# Reading a minibinder's interface with an NBR1-Ig-like domain

The starting design is an 82-residue minibinder that lays its β-strands against an NBR1-Ig-like domain-containing protein from Thermomonosporaceae. All structures and outcomes here are computer predictions, with no binding measured in the lab.

Target sequence: MRASNPPAAPPRHRGDAATFIADITLPDCTRVGTGKTVTKVWRLKNSGKVPWEGYSLRRIDVPQRADQCQTISDVPIDDTRPGKMVDIRTDITTPRKPGLCYVRFKMVDASGKVAFPGSRPVNFQIIVQ

Starting design: DKDIPKIYKTDDGWLIVVLEIHKNGIAMLDVSVIKNDKPAAKVNIDYPKEGQKEEVKKQLERELGKYISKKDLERIYKVIDQ

Computed backbone of the complex, before any changes:
């Protein structure tokens, strides 16, 4: 049950907005073997008025523990004009032991600042077996 | 650290407990239950203030109790009580 939501912090740049469209690969609870490298693809939309230039998805679950999936720290986002969709791709390397990977990312602008401080992180969730 | 996801193995799946701390000091509790390799339940609520903790625990029991054990509920309560 959702009792109430506090007001979200505004985007860092006035008029900026992002909409999550889809997990193109690796939907939640996908099974992946141990010690494997697979590609995660998220589809997002620039639903605001600010062009995305030099933006990245930055991993916030740091330092990267050995029992979690390994990724690069900043996943680059192709330049994306308002109204356009973008597929954001990164390799994920699963740990050697079975478990669950749950890793969160936040979008950052070209200066490395969080673009949407009031939004929930983008994530992946996979079962390693 | 407080906002690192807590991931627990349950009898038939997984429990993920996240305390989300936002820039303006607002905190949310996000709980996900995986049962038999499938998403089973999700709860996202305001992190309780001191006087609200027992009410929130009762809410979590009502919403999640059919998916996870009392032992697993206690894991969530530890995040609330820290």
């Amino acid at each position: 049950m959702r009792a109430s939501n506090p007001p979200a912090a505004p985007p860092r740049h006035r008029g900026d907005a992002a909409t999550f469209i889809a997990d193109i690969t690796l939907p939640d609870c996908t099974r992946v073997g141990t010690g494997k490298t697979v590609t995660k693809v998220w589809r997002l939309k620039n639903s605001g008025k600010v062009p995305w230039e030099g933006y990245s998805l930055r991993r916030i679950d740091v330092p990267q523990r050995a029992d979690q999936c390994q990724t690069i720290s900043d996943v680059p986002i192709d330049d994306t004009r308002p109204g356009k969709m973008v597929d954001i791709r990164t390799d994920i390397t699963t740990p050697r032991k079975p478990g669950l990977c749950y890793v969160r990312f936040k979008m950052v602008d070209a200066s490395g600042k969080v673009a949407f401080p009031g939004s929930r992180p983008v994530n992946f969730q996979i079962i390693v077996q | 650290d407080k906002d690192i996801p807590k991931i627990y193995k349950t009898d038939d799946g997984w429990l993920i407990v996240v305390l989300e701390i936002h820039k303006n000091g607002i905190a949310m509790l996000d709980v996900s239950v995986i049962k038999n390799d499938k998403p089973a339940a999700k709860v996202n609520i305001d992190y309780p203030k001191e006087g609200q903790k027992e009410e929130v625990k009762k809410q979590l029991e009502r919403e999640l109790g059919k998916y996870i054990s009392k032992k697993d509920l206690e894991r969530i309560y530890k995040v609330i009580d820290q």

Binder residues P5, I7, W14, I16 and V18 cover a patch formed mainly by the target's L100 and Y102. At the edges, binder D37 forms a salt bridge with target R31, while binder I26, D46 and Q59 meet the target's N-terminal tail.

Each variant is compared with the template, the best design up to that point. All substitutions are in the binder.

## I26G/E63L

Q: What happens with glycine in strand 3 and leucine in the first helix?

A: The modelled interaction gets much weaker. Binder I26 rests on target P6, whereas glycine, with no side chain, only grazes N5 and P6. Position 63 has little target contact either way. Lost packing and a floppier strand are plausible causes, though neither substitution is tested alone.

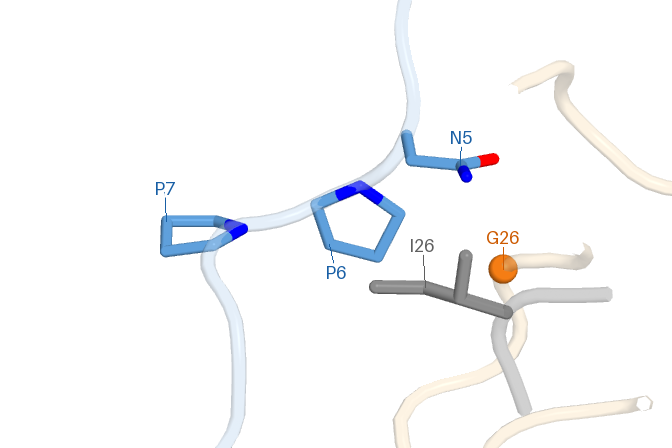
I26G beside target N5, P6 and P7, with the old side chain in gray, the new one in orange and target residues in blue. Here and below, any dashes link polar atoms that lie close in one sampled model; the description keeps to bonds found in a majority of the models.

## K23V/K38R

Q: How does the design take valine in a loop and arginine in strand 4?

A: Predicted binding drops sharply, and the variant has no reliable placement on the target. The binder's original lysines only brush the target, K23 at P117 and K38 at C29, so their contacts do not explain the drop.

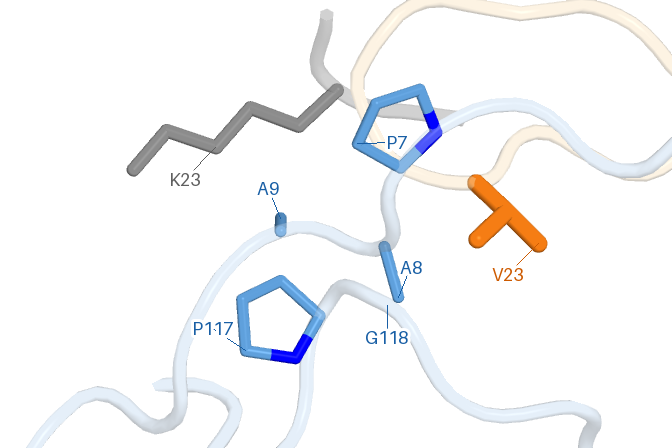
K23V overlaid on the template's pose, near target P7, A8, P117 and G118.

## Q52M

Q: What does methionine do in place of a loop glutamine?

A: It strengthens the modelled interaction. Binder Q52 has no lasting target contact, but M52 packs against target M1, a natural pairing of flexible, nonpolar side chains. Elsewhere, binder V18 meets target R104, binder E20 gains a salt bridge to target K106, and binder H22 hydrogen-bonds to the backbone of target P117, while binder D46 loses its hydrogen bond to target S4. The benefit may therefore come partly from a wider adjustment. This variant becomes the template.

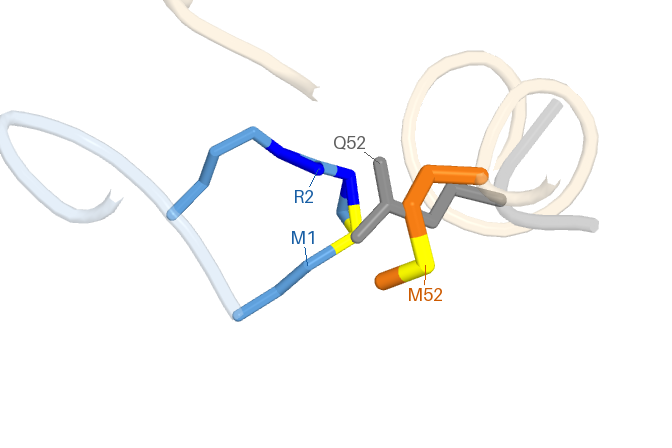
Q52M near target M1 and R2, with the earlier binder overlaid on the variant's pose.

## N24L/Y47H

Q: What comes of leucine in a loop and histidine in strand 4?

A: The modelled interaction weakens. Binder N24 hydrogen-bonds to the backbone of target P7, which leucine's side chain cannot do, and L24 merely skims target P6. Binder H47 adds a backbone hydrogen bond to target N5, but binder H22 and I26 lose their holds on the target's P117–G118 loop and P6. The combined disturbance seems to outweigh the new bond.

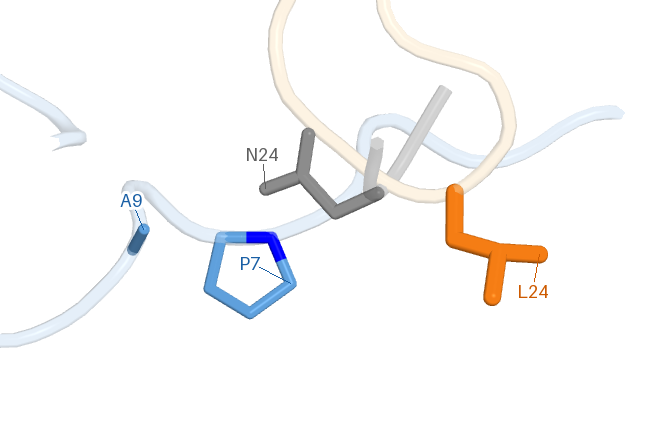
N24L beside target P7 and A9.

## D46Y

Q: How does tyrosine compare with aspartate on strand 4?

A: Binding is predicted to be weaker. In the template, binder D46 forms a salt bridge with target R120. Tyrosine gives that up, instead packing on target A8 and G118 and hydrogen-bonding to N5 and G118. Binder N44 and P48 gain contacts too, while M52 leaves target M1. The new contacts apparently fail to make up for the old ones.

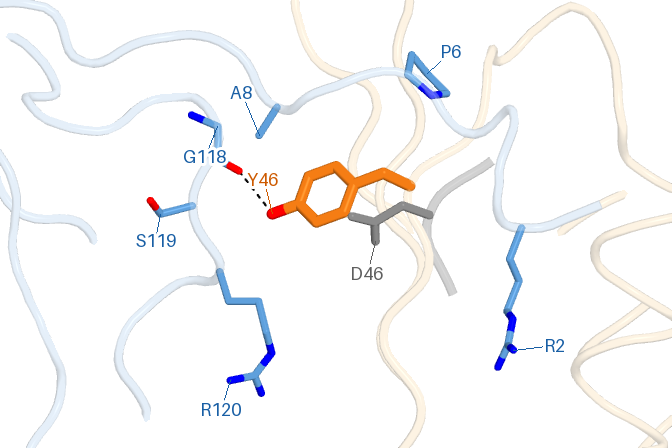
D46Y among target A8, G118, S119 and R120.

## W14Y/E20D

Q: What if two strand 2 side chains shrink but keep their character?

A: The result is a weaker modelled interaction. Binder Y14 still covers target G99 and L100, as tryptophan does. The clearer change is at binder position 20: glutamate bridges to target R104 and K106 and lies against P121, while aspartate, a carbon shorter, holds none of them. Reach probably matters, although the smaller ring and binder M52's departure from target M1 may contribute.

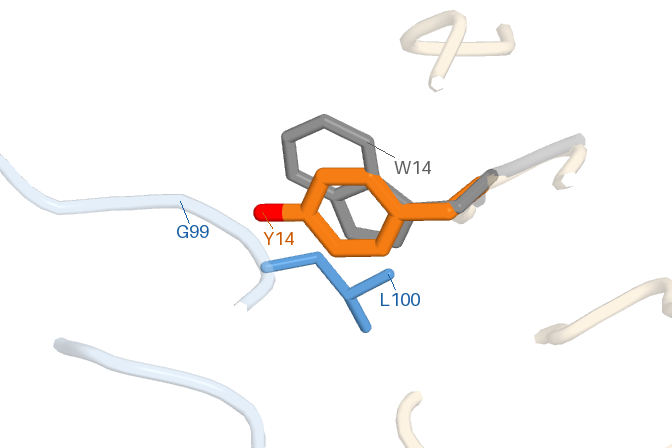
W14Y next to target G99 and L100.

## W14S/D46K

Q: How do serine at position 14 and lysine at 46 fare together?

A: The modelled interaction becomes far weaker, with no convincing bound arrangement. Serine is too small to replace binder W14's cover over target G99 and L100, and lysine puts a positive charge where binder D46 pairs with target R120. Either could be costly.

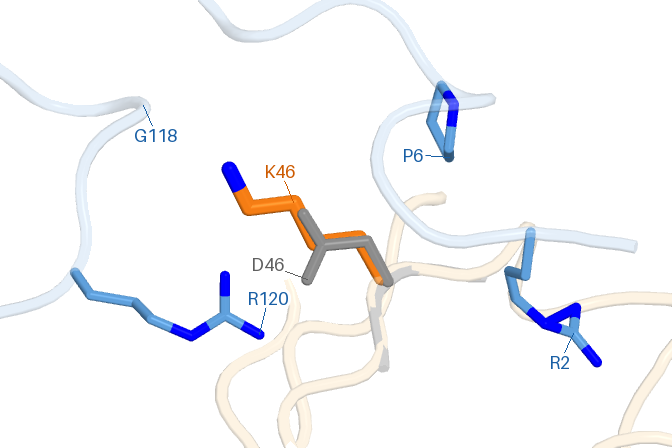
D46K overlaid on the template's pose, near target R2, P6, G118 and R120.

## I4R/K38F

Q: What follows from arginine in strand 1 and phenylalanine in strand 4?

A: Predicted binding stays about level. Binder I4 hardly meets the target, whereas R4 hydrogen-bonds to the backbone of target V62 and P63. It also sits near the like-charged target R65, which may offset the gain. Binder F38, like the lysine, only grazes target C29. Binder M52 loses target M1 here with no net penalty, so that contact may be dispensable. The template is unchanged.

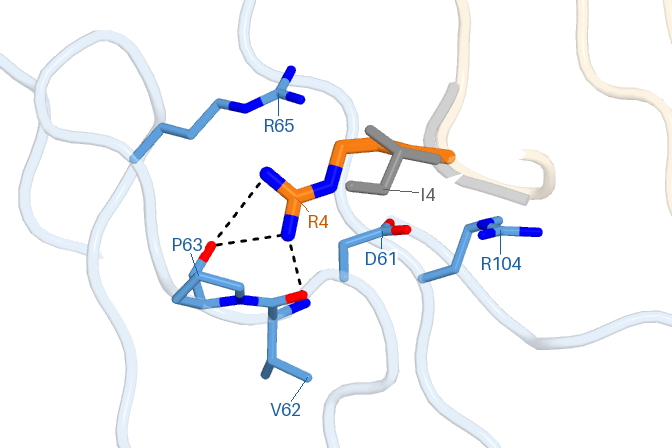
I4R near target D61, V62, P63 and R65.

## D37Q

Q: What does a neutral amide do in place of this loop aspartate?

A: It leaves the modelled interaction essentially unchanged. Binder D37 rests on target I127 in the template. Glutamine keeps that contact and adds packing and a hydrogen bond with target R31, while binder I34 gains target L100. Negative charge seems optional here, and the substitution is not kept.

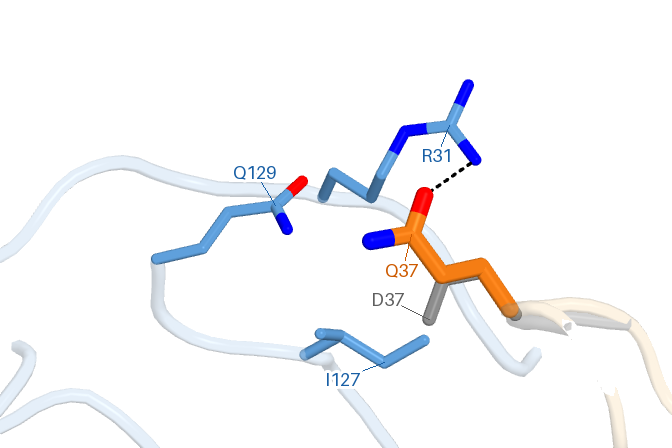
D37Q beside target R31, I127 and Q129.

## H22V/Y47W

Q: What about valine in strand 2 with tryptophan in strand 4?

A: A large weakening is predicted, and the binder cannot be placed with confidence. Binder H22 hydrogen-bonds to the backbone of target P117 and lies against G118, and valine has no polar group for that bond. Binder Y47 has no consistent target contact, but tryptophan's extra bulk could also be responsible.

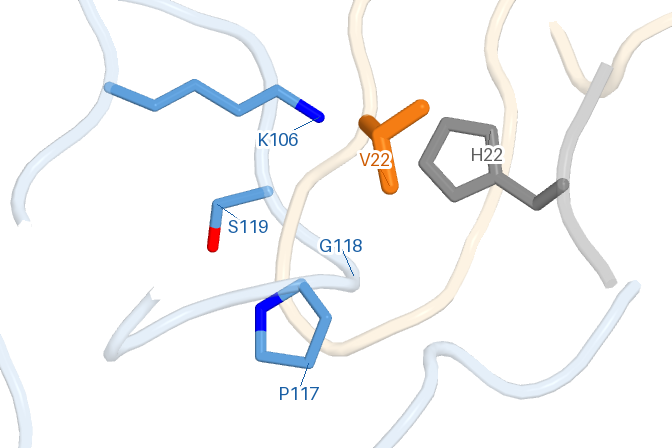
H22V overlaid on the template's pose, near target K106, P117, G118 and S119.

## L29I/D37E

Q: How do two conservative swaps, in strand 3 and a loop, play out?

A: The modelled interaction holds steady. Binder position 29 only brushes target R120 with either residue. Binder E37 keeps aspartate's contact with target I127 and adds a salt bridge to R31 and a hydrogen bond to Q129. As with glutamine, extra polar contacts here bring no evident gain, perhaps because water competes for them. The template stays.

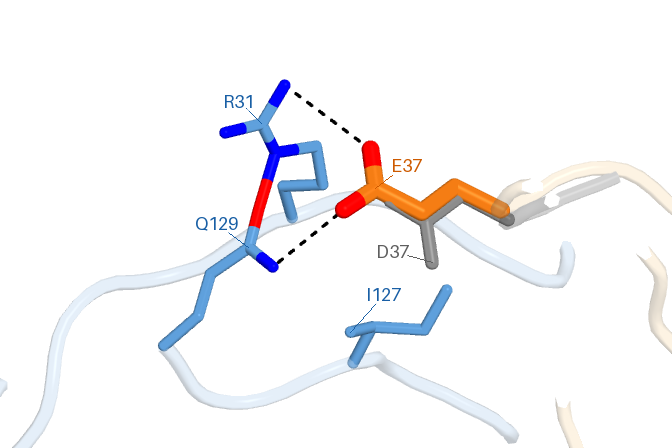
D37E with target R31, I127 and Q129.

## D46Q

Q: What is the effect of glutamine at position 46?

A: The modelled interaction weakens greatly. Binder D46's salt bridge to target R120 disappears, leaving Q46 with a backbone hydrogen bond to target N5, while binder P48 settles on target P6. This lone substitution suggests that the charge pair matters. Tyrosine may cost less because its ring offers some packing in return.

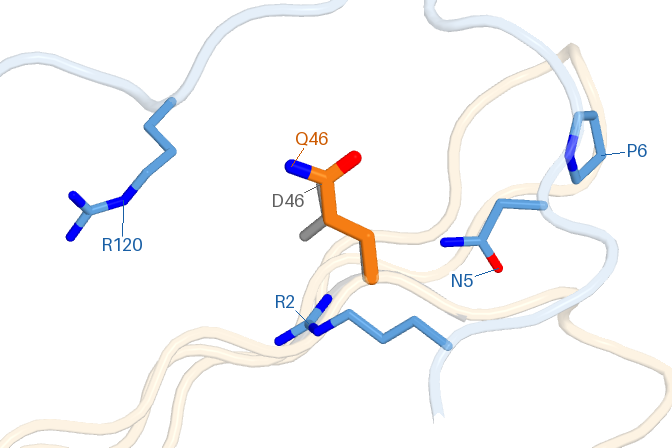
D46Q near target N5, P6 and R120.

## E20M/E55A

Q: What happens when glutamates in strand 2 and the first helix turn nonpolar?

A: Predicted binding gets weaker. Binder M20 preserves the packing on target P121 but cannot form glutamate's salt bridges to R104 and K106. Binder A55 loses glutamate's contact with target M1, and binder M52 lets go of it too. Read alongside E20D, this suggests that position 20 needs both length and charge, though neither variant isolates it.

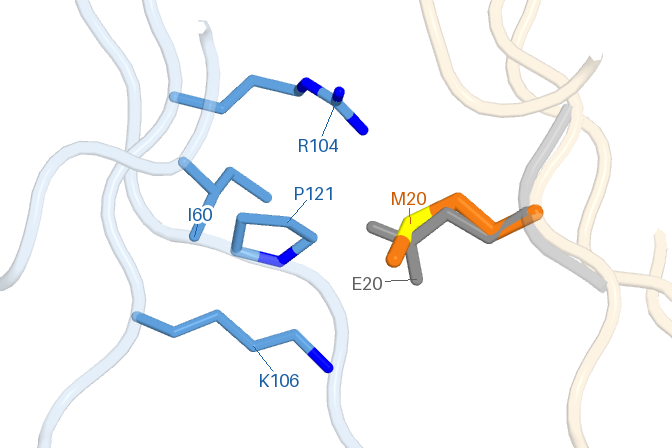
E20M among target I60, R104, K106 and P121.

## D3N/D46Q

Q: How does the design respond to amides at positions 3 and 46?

A: Its modelled interaction is far weaker. Binder N3 keeps aspartate's backbone hydrogen bond to target R104, while binder Q46 only skims target N5 and R120, with no salt bridge. D46Q alone produces a large drop, so little can be concluded about D3N.

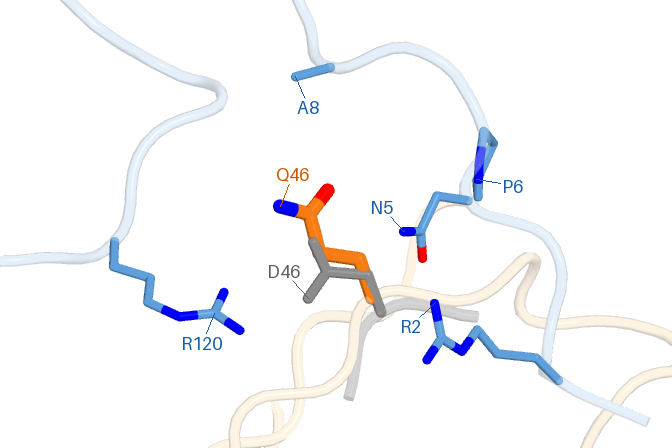
D46Q near target N5, P6, A8 and R120.

## D46E

Q: What if the acid at position 46 grows by one carbon?

A: The modelled interaction loses strength. Binder E46 retains the salt bridge to target R120, packs against it and adds a backbone hydrogen bond to target N5. These contacts do not explain the decline. The longer, more flexible side chain may simply suit the spot less well than aspartate.

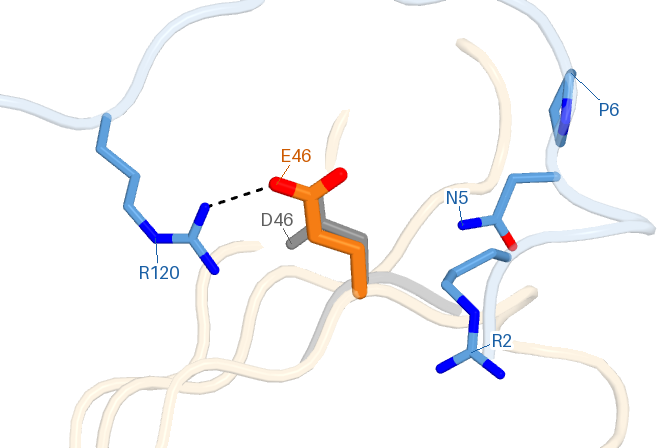
D46E beside target N5, P6 and R120.

## D3Q/D30N

Q: What results from amides in place of aspartates on strands 1 and 3?

A: Binding is expected to be much weaker. Binder Q3 maintains the backbone hydrogen bond to target R104. Binder N30 still lies against target R120, but a hydrogen bond replaces aspartate's salt bridge. Binder H22 and M52 also lose packing. Removing a charged partner of R120 is a likely cause, though D3Q may share the blame.

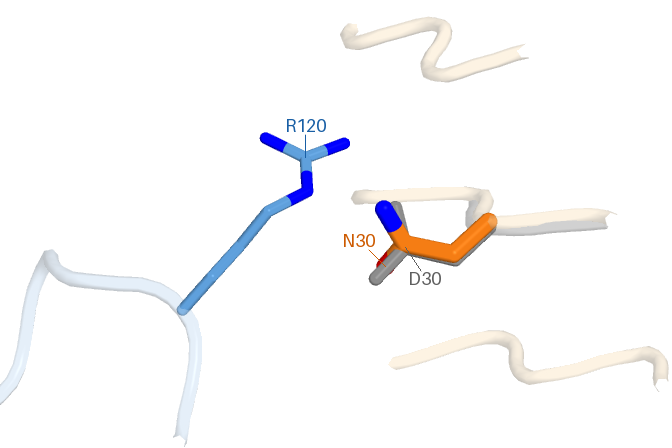
D30N facing target R120.

## P5L/S32N

Q: What do leucine in strand 1 and asparagine in strand 3 bring?

A: The modelled interaction gets stronger. Binder P5 touches target D61, Y102 and R104, while L5 packs on Y102 alone. Binder N32 grazes target Y102 as well as the Q125 that serine brushes. Binder D3 trades its backbone hydrogen bond to target R104 for a salt bridge, despite approaching the like-charged target D61, and binder V18 loses its packing. Replacing proline may let the strand settle differently, but neither substitution can be credited separately. Both are carried forward.

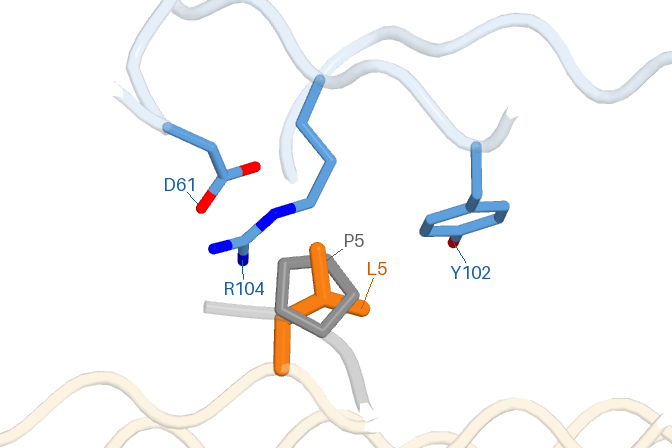
P5L beside target D61, Y102 and R104.

## The design with P5L/S32N/Q52M

The best design overall carries these three substitutions. Its modelled interaction is far stronger than that of the starting design, and its interface is predicted with confidence.

Final design: DKDILKIYKTDDGWLIVVLEIHKNGIAMLDVNVIKNDKPAAKVNIDYPKEGMKEEVKKQLERELGKYISKKDLERIYKVIDQ

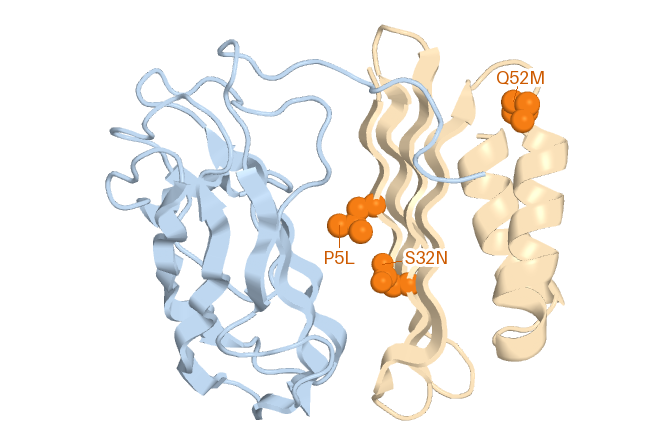
The whole final complex, with the target in pale blue, the binder in pale orange and side chains that differ from the start as orange spheres.

## What this target wants

The predictions favor a nonpolar center, with binder L5, I7, W14, I16 and I34 covering the target's L100 and Y102 patch. Around it they favor acids matched to the target's basic residues: binder D30 and D46 for R120, E20 for R104 and K106, and D3 for R104. The evidence is firmest at position 46, where aspartate outperforms even glutamate.

Along the target's tail, the favored binder residues are polar H22 and N24 near A8, hydrophobic I26 on P6 and methionine at 52 near M1. Binder position 37 is forgiving, accepting aspartate, glutamate or glutamine.

The predictions argue against neutralizing or reversing the charges facing target R120. More tentatively, since these changes come in pairs, they disfavor shortening or neutralizing binder E20, shrinking W14 or I26, and making H22 or N24 nonpolar. Extra contacts alone are a poor guide to a stronger modelled interaction.